# Designing an antibody against an Fe-containing alcohol dehydrogenase-like domain

The target is a bacterial Fe-containing alcohol dehydrogenase-like C-terminal domain-containing protein.

Target sequence: MFSIPHGVICACLLPHVMEVNVKALQRIGTLEFLSRYDEVARLLTGKPDAGATHGIDWIHDLCNALDVAPLFEFGITEAHFPEMIAGAKRASSMKGNPVELTDEELMEILRKAV

Starting antibody Fv, with VH and VL each numbered sequentially: VH: EVKLLESGGGLVQPGGSLKLSCAASGFDVGRYYMNWVRQAPGKGLEWIGEIERYRPSSNYTPSLKDKFIISRDNAKNTLYLQMIKVRSEDTALYYCVRKEWELDLFDSWGQGTLVTVSA VL: QAVVTQESALTTSPGETVTLTCRSSTGAVTTINYANWVQEKPDHLFTGLIGGTSNRLPGVPARFSGSLIGDKAALTITGAQTEDEAIYFCALDYGGLWVFGGGTKLTVL

In silico complex, binder last:
């Protein structure tokens, strides 16, 4: 779709995907996957009482320290979002997501990352 | 513990400019969605705009987009609202509001600062 | 621009259950609108109650609950108390653009 390295796109999206996933998992009540986010947060922060929010903040801090650019700096705008969502729904890596996100939730991720 | 204190309100003439401040304590202003909301005398609430967490980009009510600029200074832990070419209809109490992302909740409100636009 | 509509006033009695509603001009309110409920007491004392449709802020009494009822967001107060007399605003998110309703004056007699 775009000539941008895969790792760069993943870094741009990561904290926003995590936020939207946590909210979606809370809505449907899937405690197992929510506890995995808490576990990841404890590993990232080194704090035994860390929750998902702390882990996501840690990722945001890392992205800022590494100077990870927002999507718009690679020429991505809201006009591209429908095509990107269609491509994402075909991608095998999206099928590994812990929750099935709606088009509106996928749009939210892209809007936050741009 | 979490506190939001608005300041910089006052009397301003139509066509003038004013910059409001919101001093935050008990949390890092850069880690939260921060909002400005206003209430004109005898009226309800009007959302002005929101600045993203960790990033300087903002969204605004479309009719207010060219009149207001939201910014933040993380070092001073302070949110700002720059008001441009004010009109009498901009007379209101202006509130600084924090939004928590996990609950999607406007969880902390300041006491407001009064802006009066009068000839 | 979307318009968010609330009852202008409701009256209830202590111990009664009362439901406030929040309607969108653009269609049914869903979870993507992240409905918020905020309480205003004198003098301009604002307290967040509910966000994301049904998520109660810690410290808010359990008698306050948020839900979707039909095409609207709703705030239900189960067993209203005299201190619940206030103005209640709802707000809806339209893809990053928030719109507040006009507020409902709740009287508890």
């Amino acid at each position: 779709m775009f000539s941008i390295p895969h790792g760069v796109i993943c870094a741009c999206l990561l904290p926003h995907v995590m936020e939207v996933n946590v909210k979606a998992l809370q809505r449907i009540g899937t405690l197992e996957f929510l506890s995995r986010y808490d576990e990841v947060a404890r590993l990232l922060t080194g704090k035994p009482d860390a929750g998902a929010t702390h882990g996501i903040d840690w990722i945001h801090d890392l992205c800022n320290a590494l100077d990870v650019a927002p999507l718009f700096e690679f020429g991505i705008t809201e006009a591209h979002f429908p095509e990107m969502i269609a491509g994402a729904k075909r991608a095998s890596s999206m099928k590994g997501n812990p929750v099935e996100l709606t088009d509106e939730e996928l749009m939210e991720i892209l809007r936050k990352a741009v | 513990e979490v506190k939001l204190l608005e300041s910089g309100g006052g009397l301003v003439q139509p066509g003038g400019s004013l910059k409001l401040s919101c001093a935050a304590s008990g949390f890092d202003v850069g880690r939260y969605y921060m909002n400005w909301v206003r209430q004109a005398p005898g009226k309800g609430l009007e959302w002005i705009g929101e600045i993203e967490r960790y990033r300087p980009s903002s969204n605004y009510t479309p009719s207010l987009k060219d009149k207001f600029i939201i910014s933040r200074d993380n070092a001073k832990n302070t949110l700002y609202l720059q008001m441009i070419k004010v009109r009498s209809e901009d007379t209101a109490l202006y509130y600084c509001v924090r939004k928590e992302w996990e609950l999607d909740l406007f969880d902390s409100w300041g006491q407001g600062t009064l802006v009066t636009v009068s000839a | 621009q979307a318009v968010v509509t609330q009852e202008s006033a409701l009256t209830t009695s202590p111990g009664e259950t009362v439901t406030l509603t929040c309607r969108s001009s653009t269609g049914a309110v869903t979870t993507i609108n992240y409905a918020n409920w905020v309480q205003e007491k004198p003098d301009h004392l604002f307290t967040g109650l509910i966000g994301g449709t049904s998520n109660r802020l810690p410290g808010v009494p359990a008698r306050f609950s948020g839900s979707l009822i039909g095409d609207k967001a709703a705030l239900t107060i189960t067993g209203a108390q005299t201190e619940d007399e206030a103005i209640y605003f709802c707000a809806l998110d339209y893809g990053g653009l928030w719109v507040f309703g006009g507020g409902t004056k709740l009287t508890v007699l």

Every structure and every effect on binding described here is computed rather than measured.

## Round 1

Q: What happens when VH Y33P is combined with VL Y34S?

A: Predicted binding is far weaker, and the starting design stays. VH Y33 in CDR-H1 hydrogen-bonds to and rests on target K112, and VL Y34 in CDR-L1 does the same with target E108. Neither replacement has tyrosine's reach, but the variant cannot be placed reliably, so the cause is uncertain.

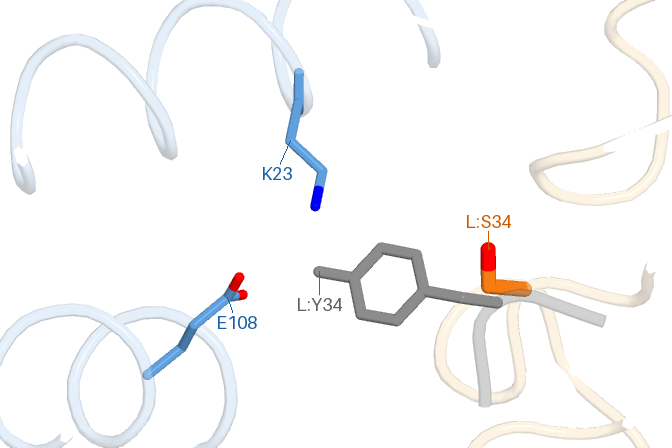
VL Y34S near target K23 and E108, with the old side chain gray, the new one orange and target residues blue. Dashes in these pictures mark polar contacts in a single prediction; the text follows the consensus of the predictions, so the two can differ.

## Round 2

Q: How does VH Y54G fare together with VL G95E?

A: The pair is computed to be unfavorable and is dropped. In CDR-H2, VH 54 loses its ring against target D57 and H60 and its hydrogen bond to D57, while its backbone gains one to target N64. In CDR-L3, the new VL E95 leans on target R111 but brings negative charge near target E78. Lost packing or repulsion could each contribute.

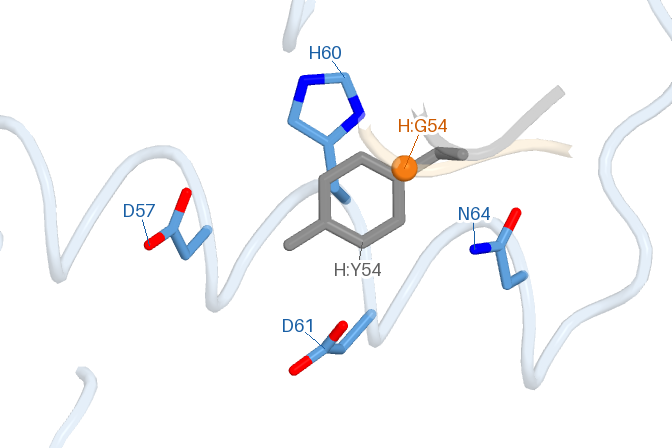
VH Y54G with target D57, H60, D61 and N64.

## Round 3

Q: What does VH Y54F do?

A: Predicted affinity is higher, making this the best design so far. Phenylalanine gives up the hydrogen bond to target D57 but still lies against target D57 and H60, and its backbone now bonds to target N64. Without the hydroxyl, the ring may settle in a way that suits the loop better.

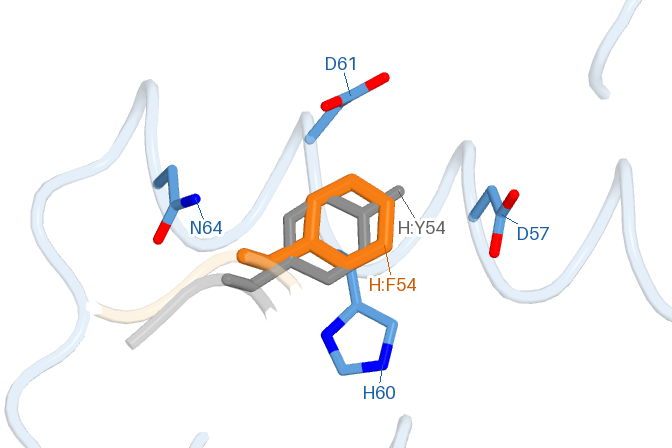
VH Y54F with target D57, H60, D61 and N64.

## Round 4

Q: What is the effect of VH R55G?

A: The swap is predicted to be damaging and is not kept. This CDR-H2 arginine hydrogen-bonds to the backbone of target K112 and V114, whereas glycine makes no lasting contact. The antibody shifts, and although VH S57 picks up target V114, VL Y34 lets go of target E108. The arginine probably helps hold the whole Fv in position.

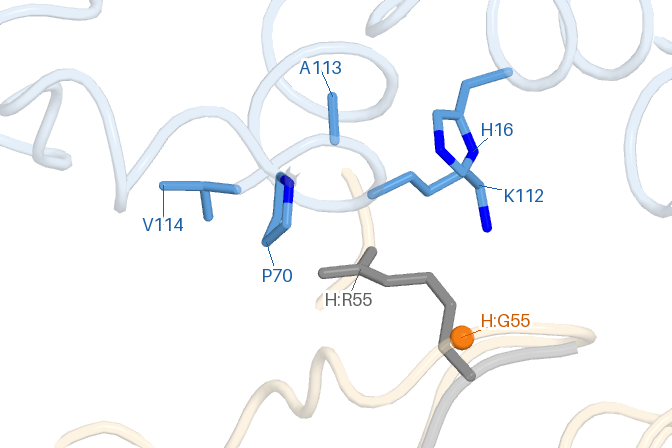
VH R55G with target H16, P70, K112, A113 and V114.

## Round 5

Q: What comes of pairing VH F54H with VH W101E?

A: Predicted binding is much weaker, with no trustworthy model of the complex, so both are dropped. VH W101 in CDR-H3 normally covers target E19, V22, K23, T53 and I56. Glutamate would put a charge on this partly nonpolar patch, while histidine offers a smaller, more polar ring to target D57 and H60. Either could be responsible.

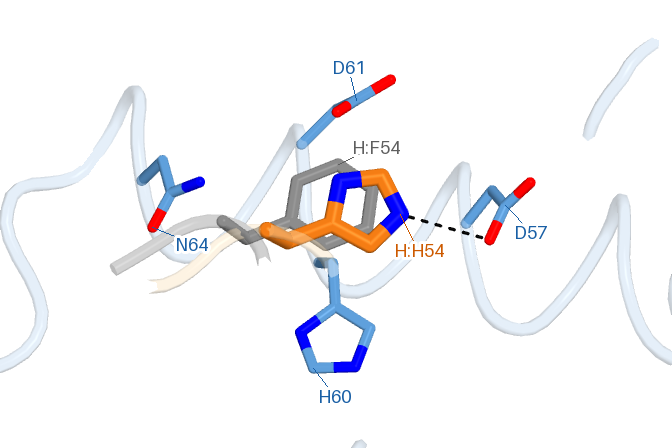
VH F54H with target D57, H60, D61 and N64.

## Round 6

Q: How does the design respond to VH R31N plus VH R55W?

A: Predicted affinity is far lower, and the pair is discarded. VH R31 in CDR-H1 forms salt bridges with target D57 and D61, which neutral asparagine cannot do. Tryptophan seems unlikely to reproduce the bonds from VH R55 to the target backbone. No dependable binding position emerges to test either idea.

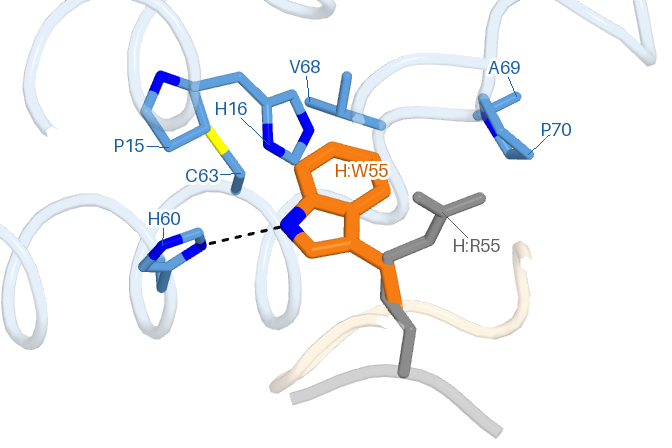
VH R55W with target P15, H16, H60, C63, V68, A69 and P70.

## Round 7

Q: What does VL I32V do?

A: It is predicted to be tolerated, with essentially no change, so isoleucine stays. Both side chains at this CDR-L1 position rest against target E104. Valine is one carbon smaller but similarly branched, which appears to be enough.

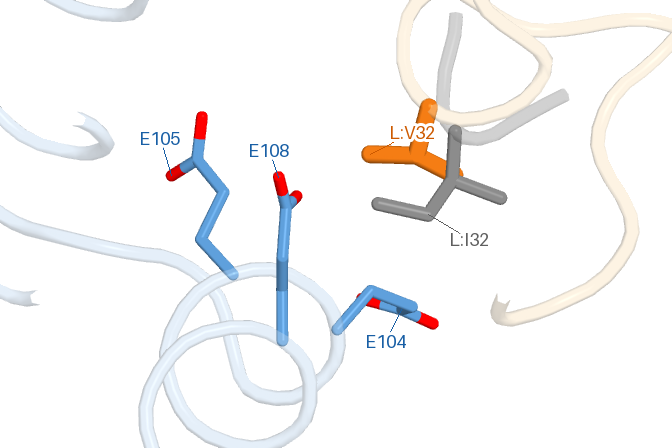
VL I32V with target E104, E105 and E108.

## Round 8

Q: What happens with VH F54Y and VH W101L together?

A: In the prediction, the variant scores far below the best design so far and is set aside. VH Y54 regains its hydrogen bond to target D57 and loses the one to N64. Leucine reaches target E19 and T53 but leaves V22, K23 and I56, and neighboring VH E102 loses target Q26. Round 3 already favored phenylalanine over tyrosine, and the shrunken CDR-H3 footprint probably adds to that cost.

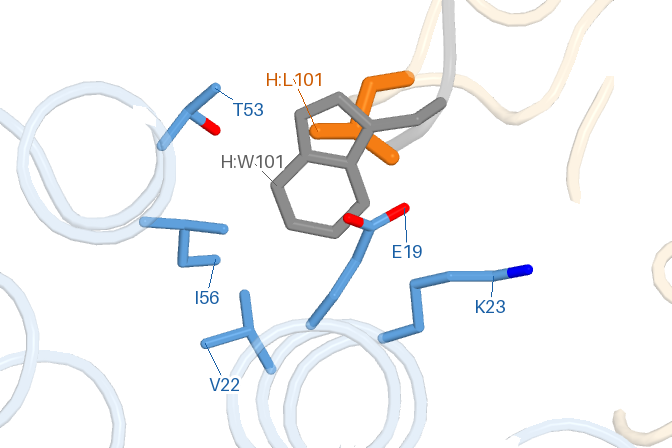
VH W101L with target E19, V22, K23, T53 and I56.

## Round 9

Q: How do VH E52R and VH W101N fare as a pair?

A: They are computed to be highly unfavorable, and neither is kept. VH E52 in CDR-H2 forms a salt bridge with target K112, which arginine might repel. Asparagine is much smaller and more polar than the tryptophan spanning the patch around target V22 and I56. Both explanations are tentative because the modelled complex is unreliable.

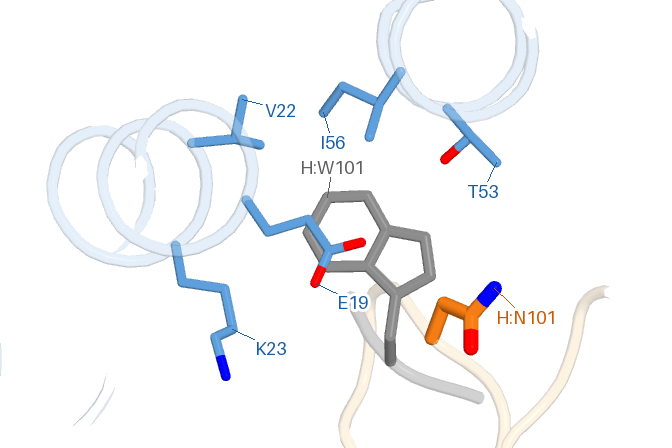
VH W101N, with the variant laid onto the earlier design's pose, near target E19, V22, K23, T53 and I56.

## Round 10

Q: What is the effect of VL I32A?

A: Predicted binding is weaker, so isoleucine again stays. Alanine contacts target R27 instead of target E104. Elsewhere, VL Y34 loses its hydrogen bond to target E108, and VH R55 loses its bond to target V114. Since valine was tolerated, this position seems to need some bulk to keep the surrounding contacts aligned.

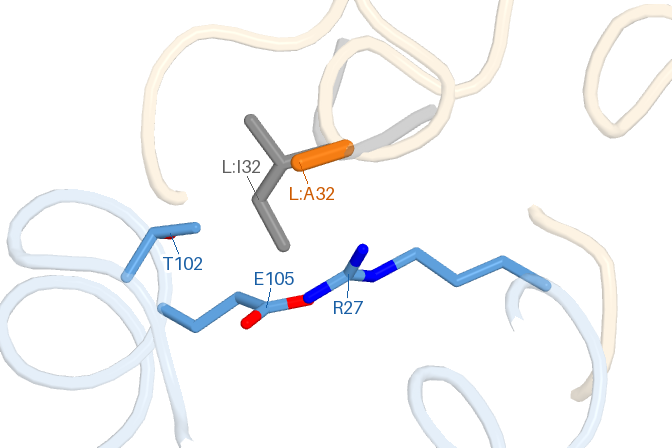
VL I32A, with the old binder laid onto the new pose, near target R27, T102 and E105.

## Round 11

Q: What does VH R31G do?

A: Predicted affinity is lower, and the swap is rejected. The salt bridges to target D57 and D61 disappear, and glycine offers no stable contact in return. With nothing else changed, this suggests that a long, positive side chain is valuable opposite these aspartates.

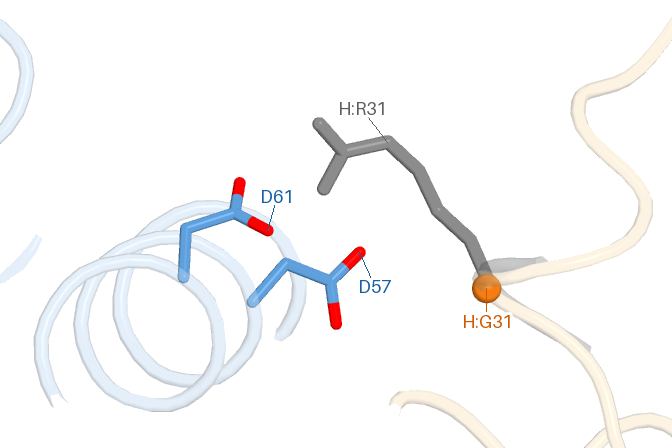
VH R31G with target D57 and D61.

## Round 12

Q: What comes of VH E52Q together with VH D104E?

A: The pair is predicted to be advantageous and joins VH Y54F in the best design so far. VH Q52 trades the salt bridge with target K112 for packing against that lysine and a hydrogen bond to its backbone. In CDR-H3, the longer VH E104 keeps the salt bridge to target K23 and also reaches K112, despite nearing negatively charged target E108. VH Y33 switches its hydrogen bond from target K112 to E19. The swaps may cooperate, one taking over the charge pairing the other gives up, but neither is tested alone.

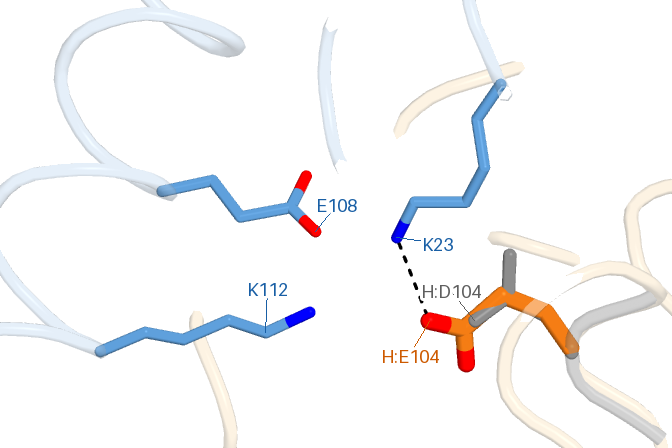
VH D104E with target K23, E108 and K112.

## Round 13

Q: How does VH Y33H fare?

A: Predicted binding is stronger, and the swap is carried forward. Histidine loses the hydrogen bond to target E19 and only grazes target K112, so its own contacts do not explain the gain. Elsewhere, VH R55 now lies against target A113 and bonds to its backbone, and VH W101 adds a hydrogen bond to target T53. The smaller ring may let these residues settle closer.

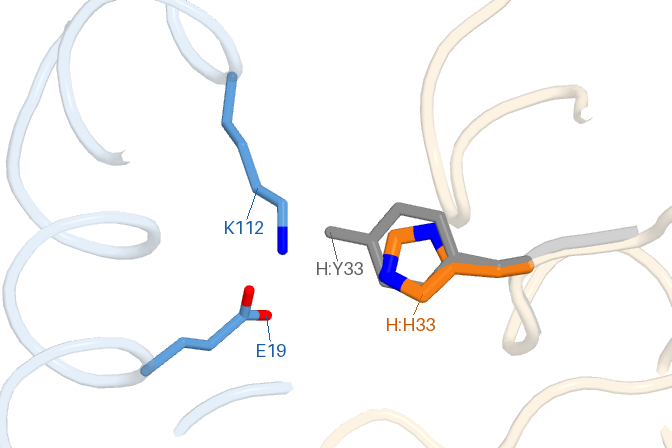
VH Y33H with target E19 and K112.

## Round 14

Q: What is the effect of VH F54W?

A: This variant scores below the best design so far in predicted binding, and phenylalanine stays. Tryptophan hydrogen-bonds to target D57 and extends the packing from D57 and H60 to D61. However, the backbone bond to target N64 goes, as does the salt bridge from VH R31 to target D61. The larger ring may crowd out that arginine.

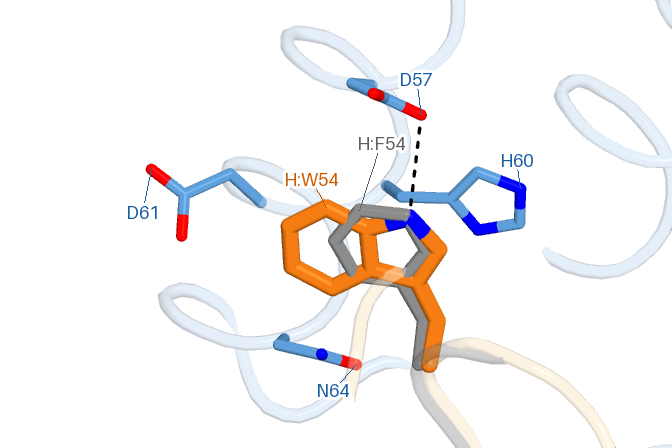
VH F54W with target D57, H60, D61 and N64.

## Round 15

Q: What happens when VH R31K is combined with VH R55I?

A: The combination is computed to be unfavorable and is not kept. Lysine retains the positive charge but only brushes target D57, losing the salt bridges to D57 and D61. Isoleucine cannot bond to the backbone of target K112, A113 and V114, and merely skims target H16, H60 and K112. Arginine's reach and broad hydrogen-bonding tip may matter at both sites, though their shares cannot be separated.

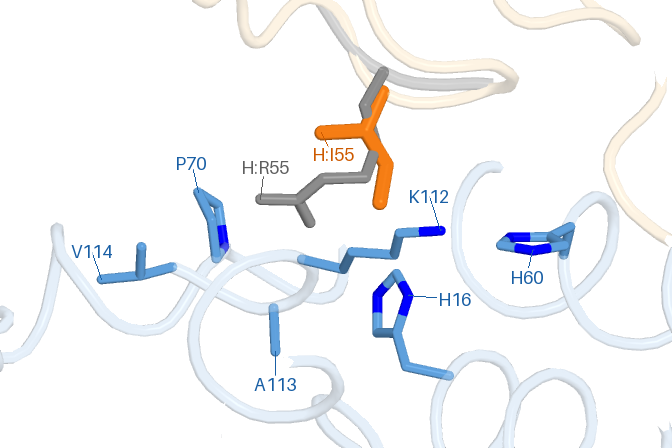
VH R55I with target H16, H60, P70, K112, A113 and V114.

## The best design overall

The design from round 13 carries VH Y33H, E52Q, Y54F and D104E, with VL unchanged. Its predicted binding is far stronger than that of the starting design, and its interface is modelled with confidence.

Final sequence: VH: EVKLLESGGGLVQPGGSLKLSCAASGFDVGRYHMNWVRQAPGKGLEWIGEIQRFRPSSNYTPSLKDKFIISRDNAKNTLYLQMIKVRSEDTALYYCVRKEWELELFDSWGQGTLVTVSA VL: QAVVTQESALTTSPGETVTLTCRSSTGAVTTINYANWVQEKPDHLFTGLIGGTSNRLPGVPARFSGSLIGDKAALTITGAQTEDEAIYFCALDYGGLWVFGGGTKLTVL

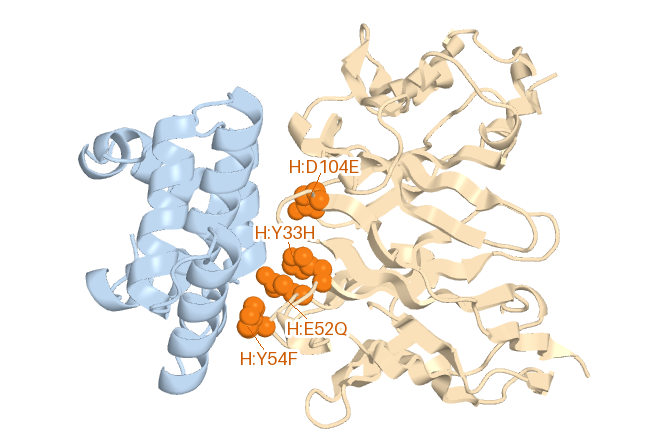
The whole final complex, with the target pale blue, the binder pale orange and side chains that differ from the start as orange spheres.

## What this target wants from a binder

The predictions favor arginine at VH 31 opposite target D57 and D61, and at VH 55 against the backbone of target K112 to V114. VH R53, never varied, also pairs with target E19 and D57. At VH 54 they favor phenylalanine against target D57 and H60 over tyrosine or tryptophan, even though those add a hydrogen bond to D57.

VH W101 appears to supply the broad ring needed across target E19, V22, K23, T53 and I56, although its replacements were only tried alongside other swaps. VH Q52 and VH E104 are favored as a pair around target K23 and K112, and with them in place histidine is preferred to tyrosine at VH 33. VL 32 suits isoleucine or valine against target E104, while VL Y34 hydrogen-bonds to target E108.

The predictions argue against removing the arginine at VH 31 or 55, enlarging VH F54 or trimming VL I32 to alanine. More tentatively, they disfavor smaller or charged replacements for VH W101 and a positive charge at VH 52 facing target K112.